Biochemist: The target is a sulfurtransferase from Moraxellaceae, and the starting design is a 93-residue minibinder.

Target sequence: MPIEIPTVDSDGHLINHLEWTPEVAHLLAAHDDLVLTEVHLQVLFAMRIFYQRFEHAPATRPLIKFLLQSIGPEMTNAHLMALFNTGLVARTLARLSGLPKPANCL

Starting binder: PSLFDKLVEFFEKLAETFSSEEVFEMMDKMLDVMDDRTESIFDELIEEAKKNGEDAEEIERLFKKTMRSLYQFEEDLYEEVFKRIKELEKKRQ

Here is the predicted structure of the unmutated complex.
Amino acid sequence: MPIEIPTVDSDGHLINHLEWTPEVAHLLAAHDDLVLTEVHLQVLFAMRIFYQRFEHAPATRPLIKFLLQSIGPEMTNAHLMALFNTGLVARTLARLSGLPKPANCL
Amino acid sequence: PSLFDKLVEFFEKLAETFSSEEVFEMMDKMLDVMDDRTESIFDELIEEAKKNGEDAEEIERLFKKTMRSLYQFEEDLYEEVFKRIKELEKKRQ
């Protein structure tokens, strides 16, 4: 039974962040040939907690500070770049966690 | 060449010796220093204005604008260096 993919914008961000589920996250990651593990999902859930508290997706530096406090000291920018295979950690994490673009991504 | 271009070339060249993860850790350390120094300079300016009875609002606006620009420069730098290293890894295959 196919999972229905929610509407995304031209850059791949969910139009309605409330339609996100872990299953949707796996489908979004598949567009980048990325297979999500439990560690990936832990980071994506933390992104959504940030959004629930602050009502915007974080830029990379505030994001790293939040992840260090929420998950642990291994959450460096370099580690996340390798984990998600991206040079744009904040944008990629916002997209995969079903959130709008971070405020400083113009 | 711009500062951006020189930094990209510098980190790309480091990737000839160091792993990609090591290069990005070096970038992290450099950019942490830049962020901390910029914040420190603005903190000092704001405190000095308040001590002199001056309005710090314009300095605070400039601080926010400066930090947004710095974060954007950093994002662009990470992205370009990541792209260059991935291209180098493809060529070495």

How does the binder sit?

Structural biologist: It presents two helices. On helix 2, F24 rests against target A78 and M81, D28 hydrogen-bonds to the backbone of that alanine, and D32 and D35 form salt bridges with target R61. On helix 3, Y71 lies against the same arginine, E75 hydrogen-bonds to target T60, and Y78 to target N77. Binder E79 meets target L88, while F82 covers target M81 and loop residues N85, T86 and G87. These structures and all the effects we discuss are computed predictions, plausible but untested by experiment.

Biochemist: What does E75L+K86P do?

Structural biologist: It scores below the starting design. Leucine cannot keep E75's hydrogen bond to target T60, whereas K86 only grazed target N85. The variant has no reliable placement, so its contacts are unknown.

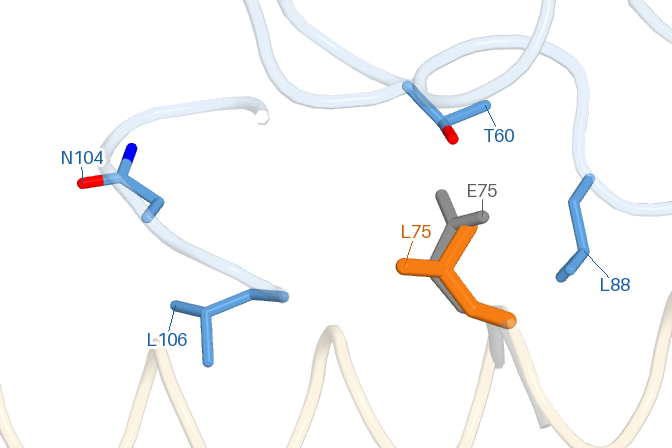
E75L near target T60, L88 and N104, with the old side chain gray, the new one orange and target residues blue. In every panel, a dashed line is a polar contact in that particular model; only those that persist from model to model count as bonds in the text.

Biochemist: And E75Q+Y78F?

Structural biologist: Predicted binding is weaker. Glutamine removes the charge facing target T60, and phenylalanine lacks the hydroxyl that could bond to target N77. Either loss might explain why the binder's position becomes uncertain.

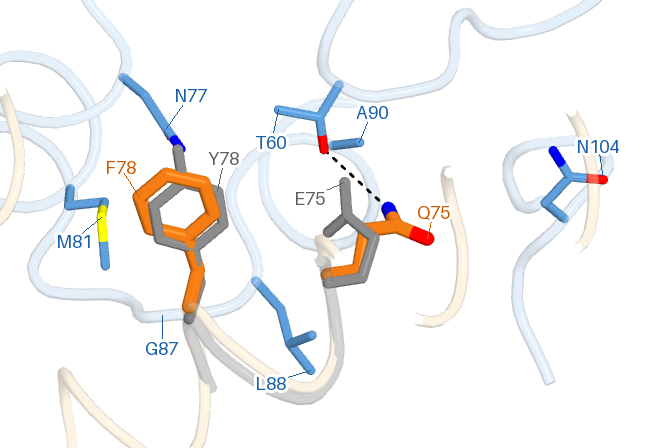
E75Q+Y78F with target residues including T60 and N77.

Biochemist: What about E79F?

Structural biologist: It scores about the same and is not kept. Glutamate touched target L88, and the ring reaches G87 too, without evident benefit here.

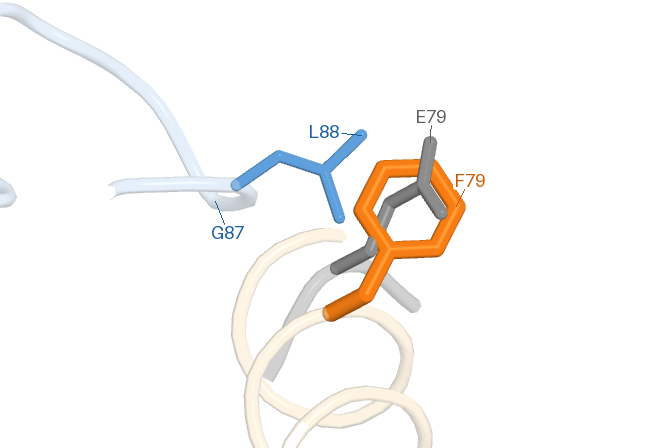
E79F beside target G87 and L88.

Biochemist: How does F24M+K83R fare?

Structural biologist: It comes out roughly level, so the starting design stays. Methionine keeps target M81 but loses A78, and binder position 83 has no steady contact either way. The binder shifts: Q72 gains target N104, for example, while F82 leaves target M81 and T86. Gains and losses may cancel.

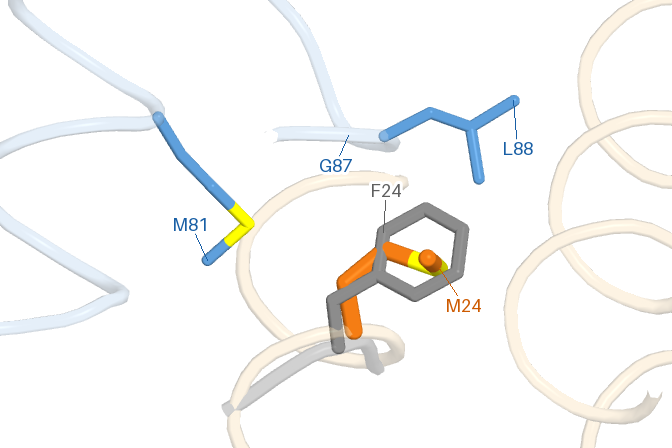
F24M near target M81, G87 and L88, with the old binder laid onto the new pose.

Biochemist: And F24L+Y78H?

Structural biologist: This variant is predicted to bind more weakly. Both side chains shrink where they met target N77, A78 and M81, possibly loosening the fit, but no dependable arrangement emerges to confirm that.

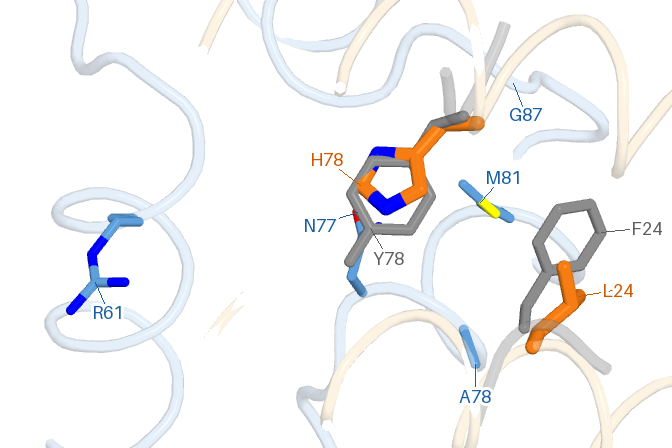
F24L+Y78H with target N77, A78 and M81.

Biochemist: What does K86P do alone?

Structural biologist: The score is essentially unchanged, and proline is not adopted. The faint touch on target N85 disappears and seems dispensable, which points to E75L as the problem in the earlier pair.

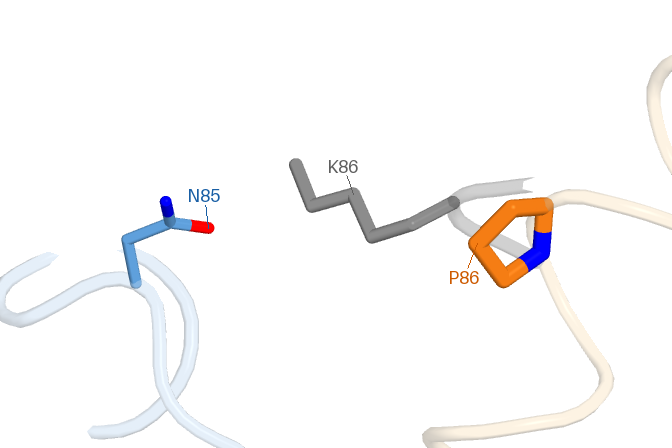
K86P near target N85.

Biochemist: What happens with E75Q+Y78S?

Structural biologist: It scores below the start. The hydrogen-bond partners of target T60 and N77 both change, and the binder cannot be placed with confidence. Serine may be too short, though both variants containing E75Q do poorly.

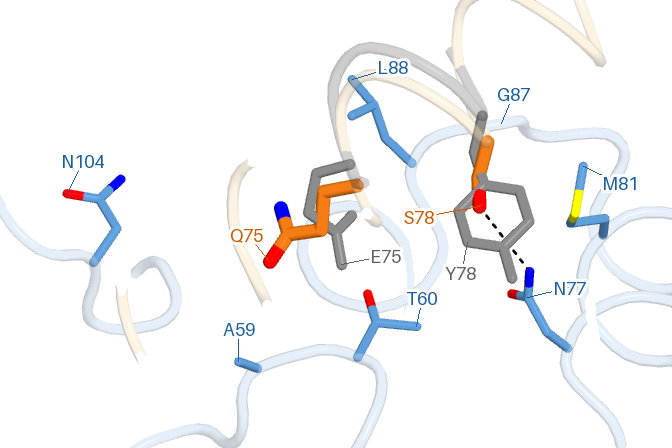
E75Q+Y78S with target T60, N77 and neighboring residues.

Biochemist: And D28M+E75A?

Structural biologist: Weaker binding is predicted. Neither new side chain can replace the acids' hydrogen bonds to target T60 and the A78 backbone. That is a plausible cause, although the resulting geometry is unclear.

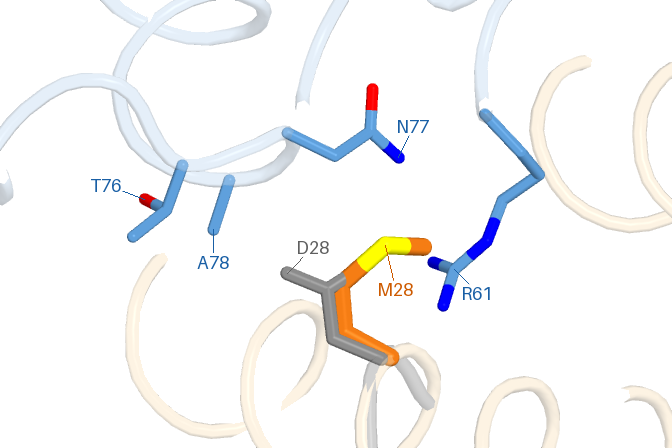
D28M near target R61, N77 and A78, with the variant laid onto the earlier pose.

Biochemist: How about Y78S+F82K?

Structural biologist: That also scores below the start. Rings that lay against target N77, M81 and the nearby loop give way to a small polar group and a flexible charge. Lost packing may be why no convincing complex forms.

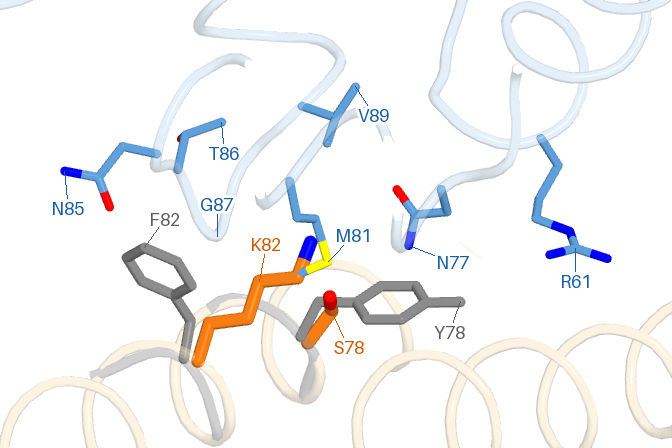
Y78S+F82K near target N77, M81 and N85, with the variant laid onto the earlier pose.

Biochemist: And E75L by itself?

Structural biologist: It is predicted to bind more weakly. This substitution alone leaves the placement uncertain, suggesting that target T60 needs a hydrogen-bond partner, which leucine's hydrocarbon side chain cannot be.

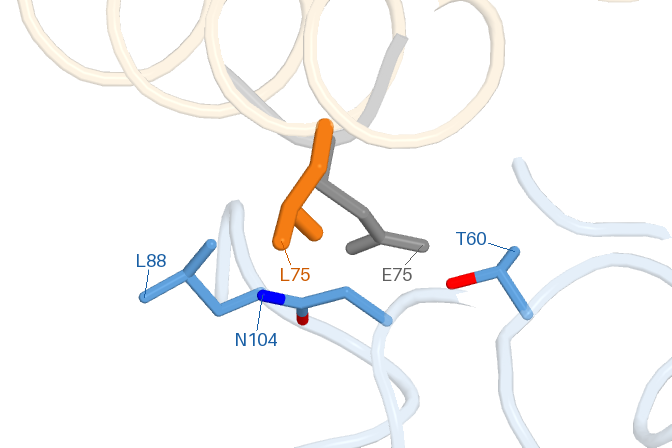
E75L beside target T60, L88 and N104.

Biochemist: What about E75L+K86W?

Structural biologist: The pair scores below the start. Tryptophan, at a position that only brushed target N85, apparently cannot offset losing the bond to target T60. Its own contacts cannot be read reliably.

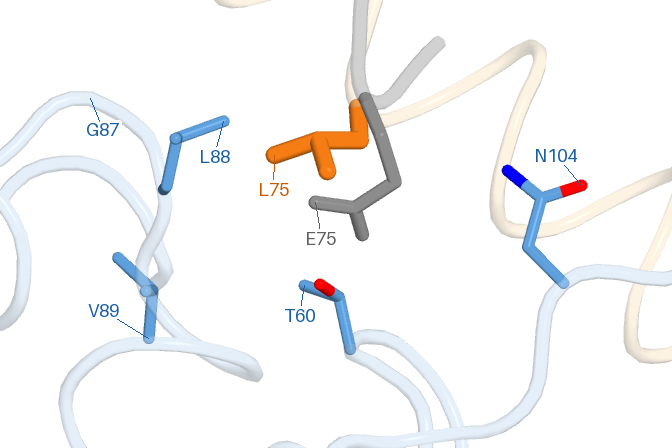
E75L with target T60, G87, L88 and N104.

Biochemist: And E75M+E79L?

Structural biologist: Predicted binding weakens, so the starting design remains the best design so far. Leucine might suit target L88, but methionine is a poor partner for the hydroxyl of target T60. Without a trustworthy structure, that remains inference.

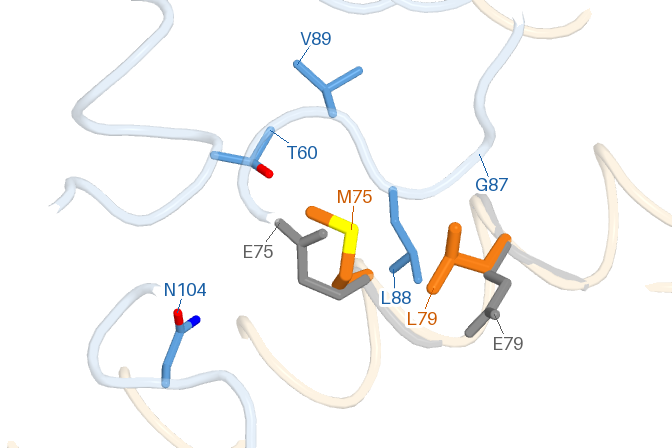
E75M+E79L near target T60 and L88, with the variant laid onto the earlier pose.

Biochemist: What does F24V+Y78N give?

Structural biologist: It is predicted to bind far more tightly and becomes the best design so far. Valine keeps target A78 and M81 and adds N77. Asparagine preserves the hydrogen bond to target N77, touches M81 and bonds to the G87 backbone. Binder D28 also settles against target N77.

An amide can both donate and accept hydrogen bonds, and asparagine may have the geometry to bridge these sites where histidine or serine would not. But those came with different partners, and neither substitution here appears alone, so the credit belongs to the pair.

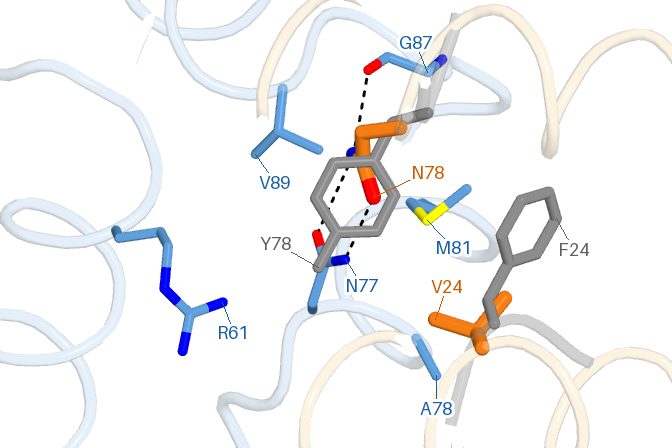
F24V+Y78N with target N77, A78, M81 and G87.

Biochemist: On that background, what about E75D+F82Y?

Structural biologist: It scores above the best design so far, and both substitutions carry forward. Aspartate retains the charge and the bond to target T60 on a shorter side chain. Tyrosine still lies against target M81, T86 and G87, and adds hydrogen bonds to N85 and the T86 backbone. Binder L31 also gains target R61. The new hydroxyl plausibly suits this polar loop, though its effect is not isolated.

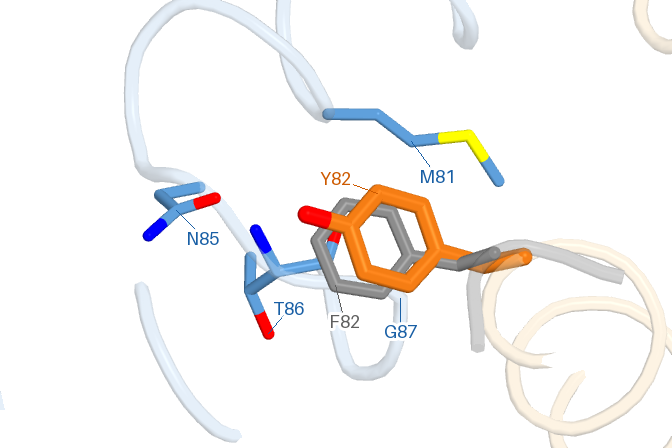
F82Y beside target M81, N85, T86 and G87.

Biochemist: And E79F in this setting?

Structural biologist: Tighter binding is predicted, and it is kept. Glutamate touched target L88 and made a backbone-to-backbone hydrogen bond with G87, whereas phenylalanine rests against both. The ring met the same residues earlier without benefit, so those contacts alone do not explain the gain. Perhaps binder N78 and Y82 now hold the loop more favorably against it.

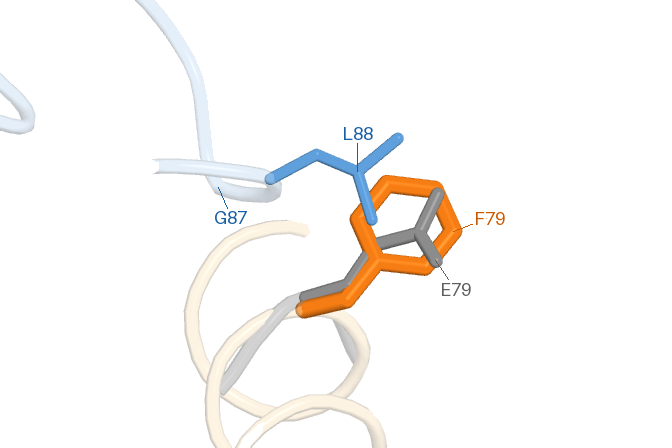
E79F with target G87 and L88.

Biochemist: What happens with M30L+N78Y?

Structural biologist: It scores far below the best design so far and is dropped. Binder position 30 has no steady target contact before or after. Tyrosine gives up asparagine's links to target N77, M81 and G87 and lies against T60 instead. Binder V24 loses target N77 and A78, while target A59 trades binder Y71 for D75. The lost bridge is the likelier cause, though M30L could contribute.

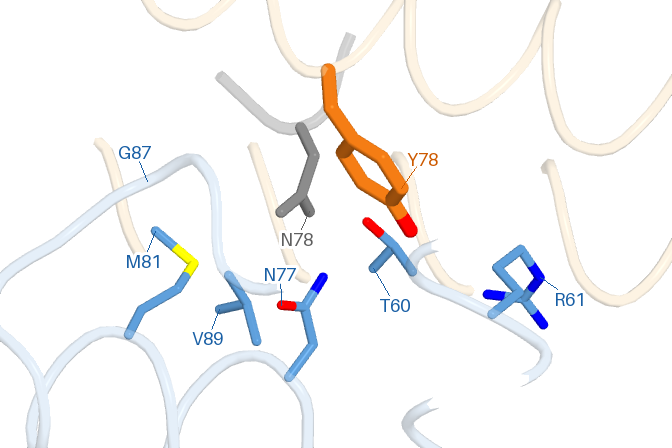
N78Y with target T60, N77, M81 and G87.

Biochemist: Which design is best overall?

Structural biologist: The one carrying F24V+E75D+Y78N+E79F+F82Y. It is predicted to bind far more tightly than the start, with a confidently modelled interface.

Final binder: PSLFDKLVEFFEKLAETFSSEEVVEMMDKMLDVMDDRTESIFDELIEEAKKNGEDAEEIERLFKKTMRSLYQFEDDLNFEVYKRIKELEKKRQ

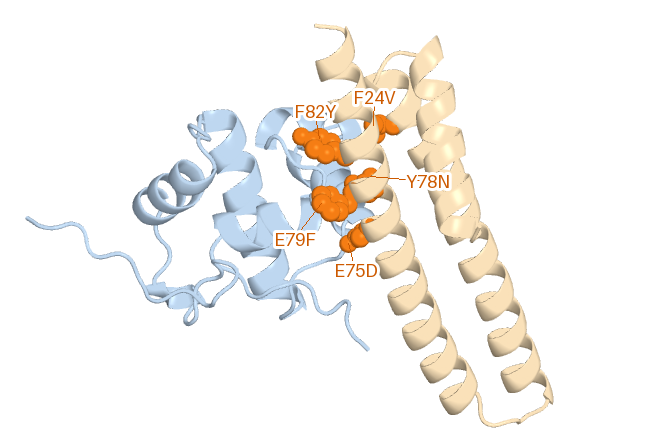
The final complex, with the target pale blue, the binder pale orange and side chains that differ from the start as orange spheres.

Biochemist: What does this target want from a binder?

Structural biologist: The predictions favor acids at binder positions 28, 32 and 35 around target R61, with L31 and Y71 alongside. They favor an acid at binder 75 for target T60, and valine at 24 paired with asparagine at 78, which bridges target N77 and G87. In that setting, the target loop from N85 to L88 suits aromatic binder residues: phenylalanine at 79 for packing, and tyrosine at 82 for packing and hydrogen bonds. Binder positions 83 and 86 seem to matter little.

The predictions argue against uncharged replacements at binder 75 and, on the evidence of paired substitutions only, against lysine at 82 or restoring a bulky ring at 78 once the asparagine bridge is in place.